Biochemist: The target is the laminin G-like domain of FMI-1, a cadherin EGF LAG seven-pass G-type receptor from Caenorhabditis elegans.

Target sequence: RGHSLFEEESFVLYQPSQVSVPFEVSFEFRTSRADMQVFALEFTQRSVHYNLEVDDGTLKYNIGDSEVELPAPEVTSKHWMNVVIKFEADSVATSINGIYSAEAKASISDMNLESLYFGIAPGTGHPSRFEGCIRNVLVDGRSISVKKKGKTRAGC

Starting minibinder: EEDFDIEELLASGARRVVLTVTNAADEEAVLTIERSDDGITLTLRFPGQRVTAPGPITPATLRFFNRRLRRFRRRQ

The predicted pose of the binder on its target:
Amino acid sequence: RGHSLFEEESFVLYQPSQVSVPFEVSFEFRTSRADMQVFALEFTQRSVHYNLEVDDGTLKYNIGDSEVELPAPEVTSKHWMNVVIKFEADSVATSINGIYSAEAKASISDMNLESLYFGIAPGTGHPSRFEGCIRNVLVDGRSISVKKKGKTRAGC
Amino acid sequence: EEDFDIEELLASGARRVVLTVTNAADEEAVLTIERSDDGITLTLRFPGQRVTAPGPITPATLRFFNRRLRRFRRRQ
Repeated sequence: RGHSLFEEESFVLYQPSQVSVPFEVSFEFRTSRADMQVFALEFTQRSVHYNLEVDDGTLKYNIGDSEVELPAPEVTSKHWMNVVIKFEADSVATSINGIYSAEAKASISDMNLESLYFGIAPGTGHPSRFEGCIRNVLVDGRSISVKKKGKTRAGC
Repeated sequence: EEDFDIEELLASGARRVVLTVTNAADEEAVLTIERSDDGITLTLRFPGQRVTAPGPITPATLRFFNRRLRRFRRRQ
């Protein structure tokens, strides 16, 4: 288990091998920033991607053409937020702190996980500068090694 | 004026309350308030989406659902 502190314009790239829908990604983050990129996931089939961000203090995610807001409060409190994302053939569900959740329809059957990103998402219209901490990144319950780019350090 | 009176519905004490909001495109959003021995759960369904917030229900929770319903009502 590792802890990473992301500083301005930092991101982490992870490319797990041979993970296909259905699968689960989980991690924890904390921040005080009201507008920033948190997490993005690309499939090999690039027809759709998942993007989680903080927008004016509210967590929201995009999957395909769907924009989904999450009812979790106090996102910018610097308390740890637990995120669980379940990717299934016909839906994506995001849960916060085991309490707040939102599900959206998505057609992602048989898609393969290509890349995970923290702190920046490829193809977004603006660089959202993550400041805060990420920890406990799991894919299907297994800890993953990260390939870091930008300014990161251990310790939160 | 445009707020939905979710707090008043919560105060009713009913075990299940359903609020349906229709927009100009004849789409429906359905907010369900359910009471159980485990507490209160708010579930909001849009076309293709479902959002769930179990208790405790805070002012921030009420603001979230009111904002989402207002935005839905204005959509075409």

How does this design sit?

Structural biologist: Every structure and binding outcome here is a computed prediction, with nothing measured experimentally. The binder's fourth strand pairs with a target strand, with Gly48, Arg50 and Thr52 making backbone hydrogen bonds to target Lys105, Glu103 and Ser101. From the binder's second helix, Phe64 rests against target Glu69, Leu70 and Pro71, while Arg67, Arg68 and Arg71 form salt bridges with that glutamate.

Biochemist: What does T52V do in the binder's strand?

Structural biologist: Predicted binding is unchanged. Valine keeps the hydrogen bond to target Ser101, which uses the backbone and needs no threonine hydroxyl.

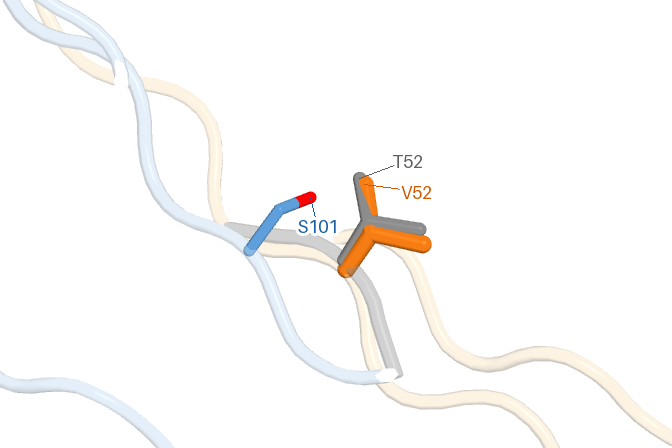
T52V beside target Ser101, with the old side chain gray, the new one orange and target residues blue. Here and below, any dashes link polar atoms that lie close in one sampled model; the text follows the consensus of the predictions, so the two can differ.

Biochemist: And its neighbor, V51I?

Structural biologist: It scores about level. Isoleucine retains valine's contact with target Pro71 and also reaches Ala102, to no evident benefit.

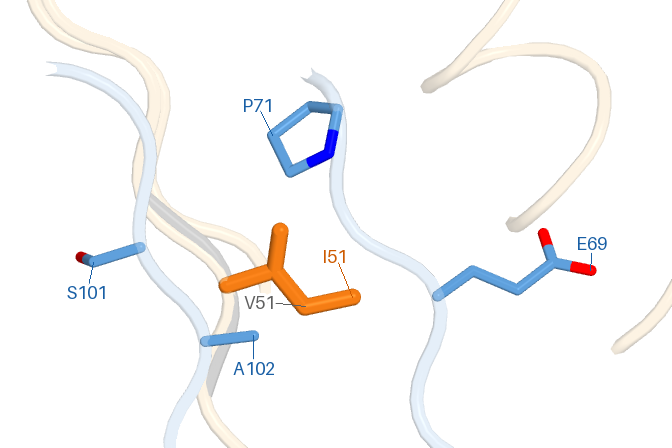
V51I with target Glu69, Pro71, Ser101 and Ala102.

Biochemist: What about A53I with F64I?

Structural biologist: Predicted affinity decreases sharply, and the mutant has no reliable placement. Ala53 lay against target Pro71 and Tyr100, and Phe64 covered target Glu69 through Pro71. Isoleucine may crowd the first site or underfill the second; either substitution could be responsible.

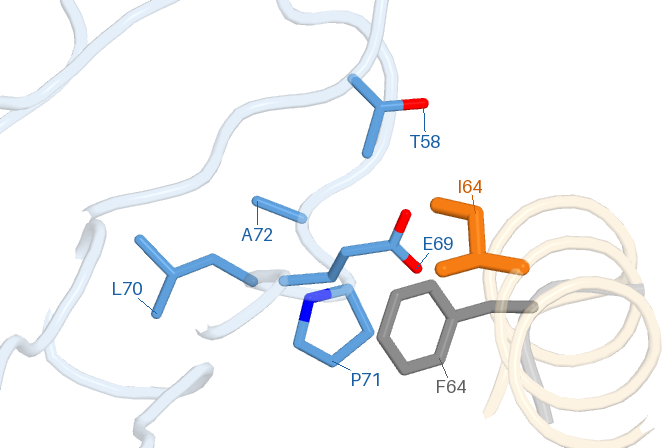
F64I with target Thr58, Glu69, Leu70, Pro71 and Ala72.

Biochemist: How do R68E and R71K fare in the helix?

Structural biologist: They come out far behind in the prediction. Lys71 preserves a salt bridge to target Glu69, but Glu68 replaces one with a nearby like charge. Repulsion is the likely cause, though the substitutions come together.

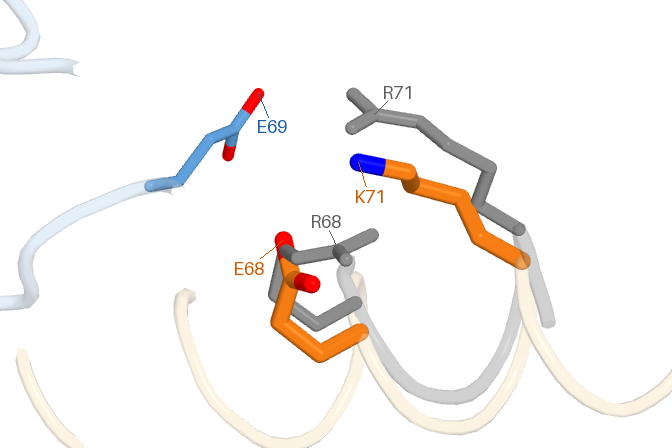
R68E and R71K beside target Glu69.

Biochemist: And P54T, back on the strand?

Structural biologist: It is predicted to improve binding. Proline rested against target Ile99 but had no amide hydrogen to donate. Threonine forms a backbone hydrogen bond there, plausibly helping by extending the strand pairing. Target Pro71 also gains contact with binder Phe65 and loses it with Ala53. This becomes the working design.

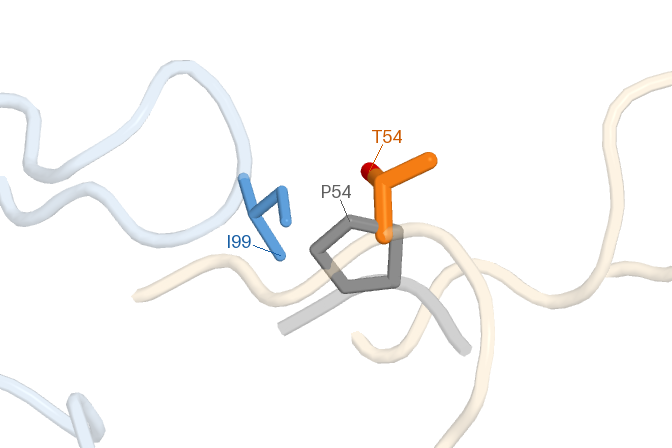
P54T beside target Ile99.

Biochemist: Does T52V matter on this background?

Structural biologist: The prediction hardly moves. The backbone bond to target Ser101 persists with valine, and the working design keeps threonine.

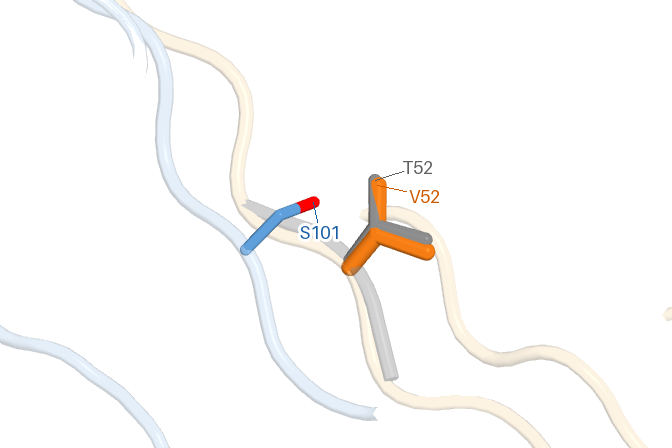
T52V next to target Ser101.

Biochemist: What happens with R68Q?

Structural biologist: Predicted affinity holds steady. The salt bridge to target Glu69 becomes a hydrogen bond, and binder Phe65 loses touch with target Pro71. A positive charge seems optional at position 68.

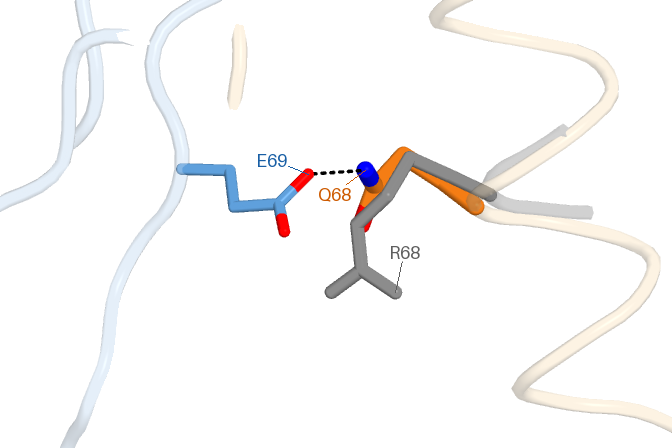
R68Q beside target Glu69.

Biochemist: How about T52K together with F65Q?

Structural biologist: Predicted binding is much weaker, with no trustworthy binding arrangement. Thr52 paired with target Ser101, and Phe65 touched target Pro71. Lysine favors strands less than threonine or valine, and glutamine removes a hydrophobic ring, but these effects cannot be separated.

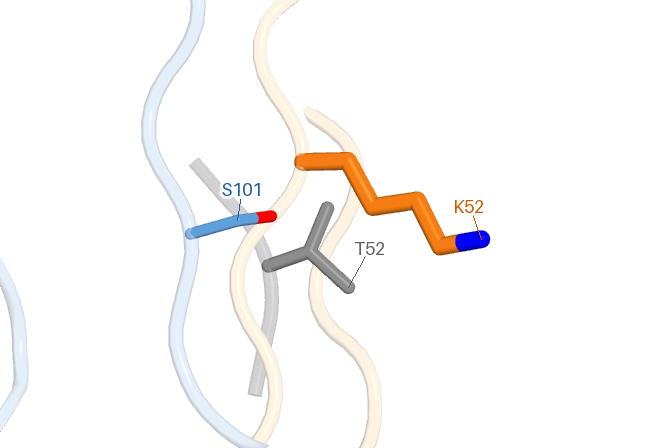
T52K near target Ser101, with the mutant laid onto the earlier design's pose.

Biochemist: And F65Y alone?

Structural biologist: It scores alongside the working design. Tyrosine still offers target Pro71 an aromatic face, and binder Val51 picks up target Ala102. The added hydroxyl appears tolerated.

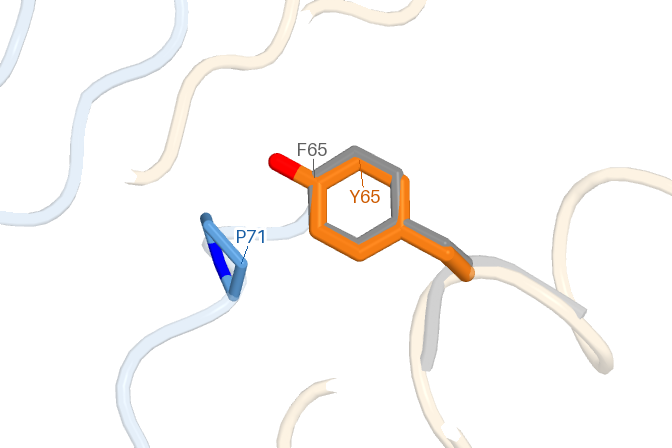
F65Y beside target Pro71.

Biochemist: What if V51I and T52V are combined?

Structural biologist: Predicted binding stays much the same. Ile51 still meets target Pro71, and Val52 still pairs with target Ser101. Both are beta-branched, like the residues they replace, which suits a strand.

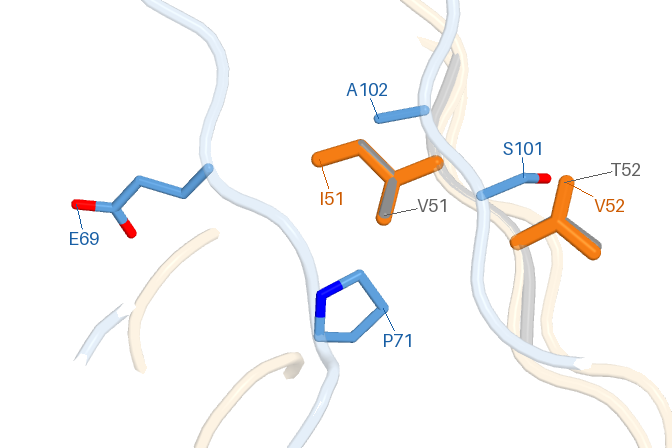
V51I and T52V with target Glu69, Pro71, Ser101 and Ala102.

Biochemist: What does R71Y do?

Structural biologist: It leaves predicted affinity about where it was. Tyrosine makes no lasting target contact, and the salt bridges from binder positions 71 and 68 to target Glu69 both disappear. Those bridges apparently contribute little. The working design still carries only P54T.

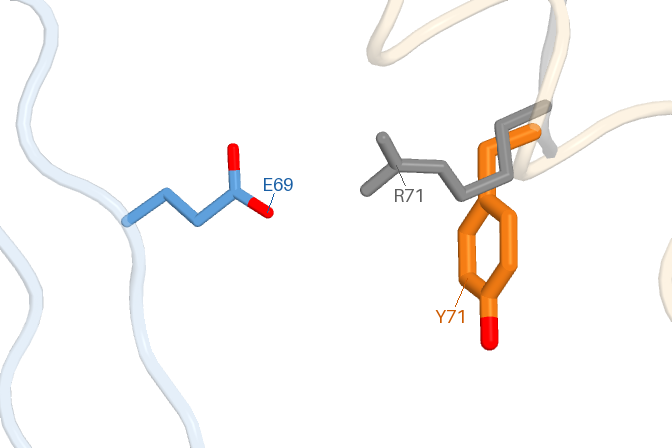
R71Y near target Glu69.

Biochemist: And T61V with N66Q, both in the helix?

Structural biologist: This mutant comes out ahead in the prediction. Thr61 only grazed target Pro71, Pro73 and Tyr100, whereas valine settles against Pro73 and Tyr100. Binder Ala60 also reaches target Pro73, while Arg67 loses its salt bridge. Position 66 has no consistent target contact before or after. Replacing a hydroxyl with a methyl on this nonpolar patch may explain the gain, though neither substitution appears alone. Both enter the working design.

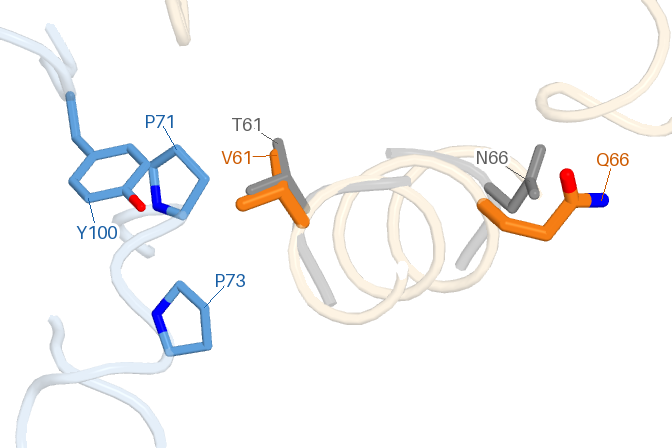
T61V and N66Q with target Pro71, Pro73 and Tyr100.

Biochemist: What comes of G48K with R71L?

Structural biologist: They are predicted to impair binding greatly. Loop residue 48 loses its backbone bond to target Lys105, and residue 71 its bridge to target Glu69. The binder shifts: Arg50 pairs with target Lys105 instead of Glu103, Gln49 leaves target Glu67 and Val68, and Val51 meets Val68. Since R71Y was tolerated, I suspect the loop needs glycine's flexibility, but leucine could contribute.

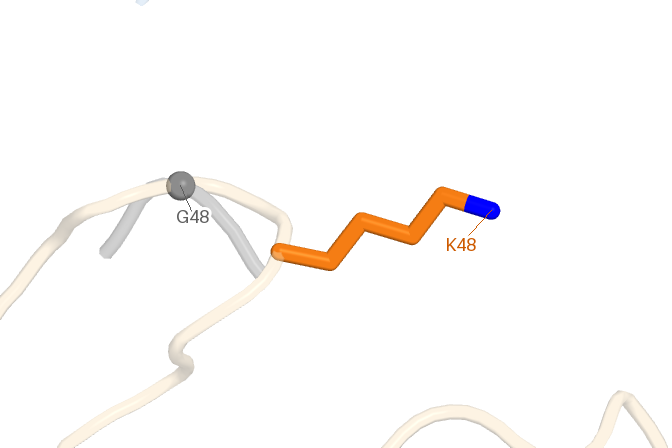
G48K, with the old binder laid onto the new pose and no target residue close enough to draw.

Biochemist: How does P59R with R68L compare?

Structural biologist: There is no real difference in predicted binding. Neither proline nor arginine at helix position 59 engages the target steadily, and position 68 only brushes target Glu69 either way. Binder Arg67 regains its bridge and Val51 touches target Ala102, but the working design stays.

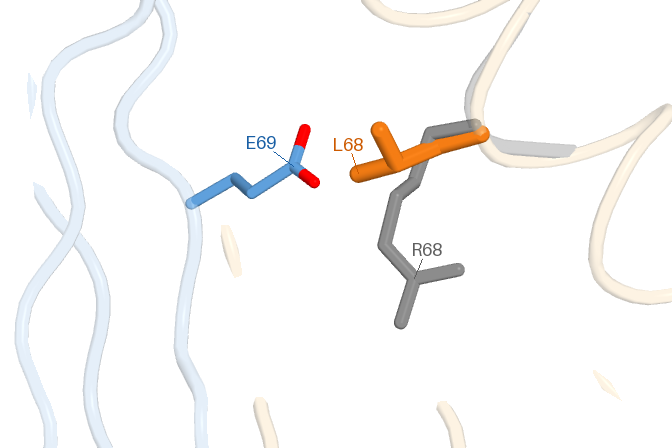
R68L near target Glu69.

Biochemist: And R50K with F65I?

Structural biologist: This mutant scores below the working design. Lys50 keeps the backbone bond to target Glu103 but loses the salt bridge. Ile65 fails to hold target Pro71, and binder Val61 loses target Pro73, although Arg67 bridges to target Glu69. Lost charge pairing, looser packing or both could account for it.

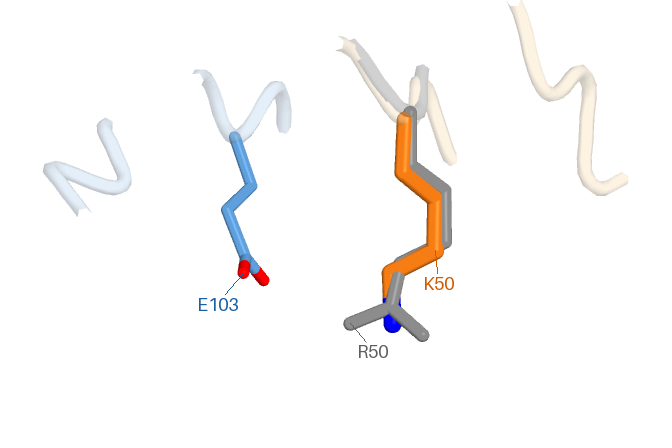
R50K beside target Glu103.

Biochemist: What about T52V on the current working design?

Structural biologist: Predicted affinity is again essentially unchanged, with the backbone bond to target Ser101 intact. Threonine stays.

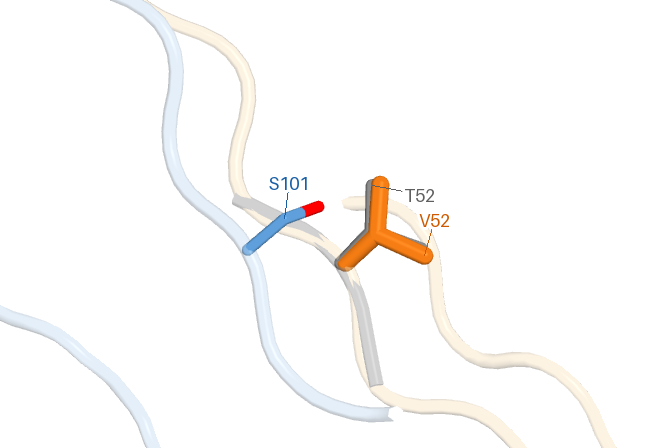
T52V alongside target Ser101.

Biochemist: Which design is best overall?

Structural biologist: The one carrying P54T, T61V and N66Q. Its predicted binding is far stronger than the starting design's, and its interface is modelled with confidence.

Final sequence: EEDFDIEELLASGARRVVLTVTNAADEEAVLTIERSDDGITLTLRFPGQRVTATGPITPAVLRFFQRRLRRFRRRQ

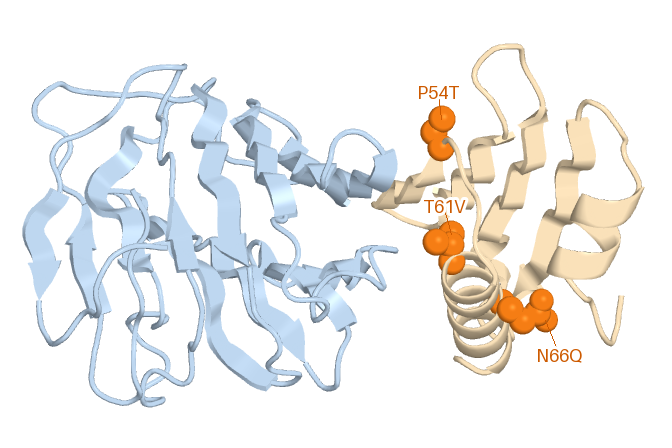
The whole final complex, with the target pale blue, the binder pale orange and side chains that differ from the start as orange spheres.

Biochemist: So what does this target want from a binder?

Structural biologist: The predictions favor a strand whose positions 48, 50, 52 and 54 pair by backbone with target Lys105, Glu103, Ser101 and Ile99. That means an amide hydrogen at 54, as threonine supplies, and accommodates valine or isoleucine at 51 and threonine or valine at 52. They also favor nonpolar cover for target Pro71, Pro73 and Tyr100, from small Ala53 and Ala60, Val61, Phe64 and an aromatic ring at 65.

Gly48 and Arg50 are worth keeping, though that evidence, like that for positions 53, 61 and 64, comes from paired substitutions. Individual salt bridges to target Glu69 look dispensable. The predictions argue against proline at 54 and, more tentatively, against an acidic residue facing target Glu69, lysine at 48 or 52, extra bulk at 53, and losing the rings at 64 or 65.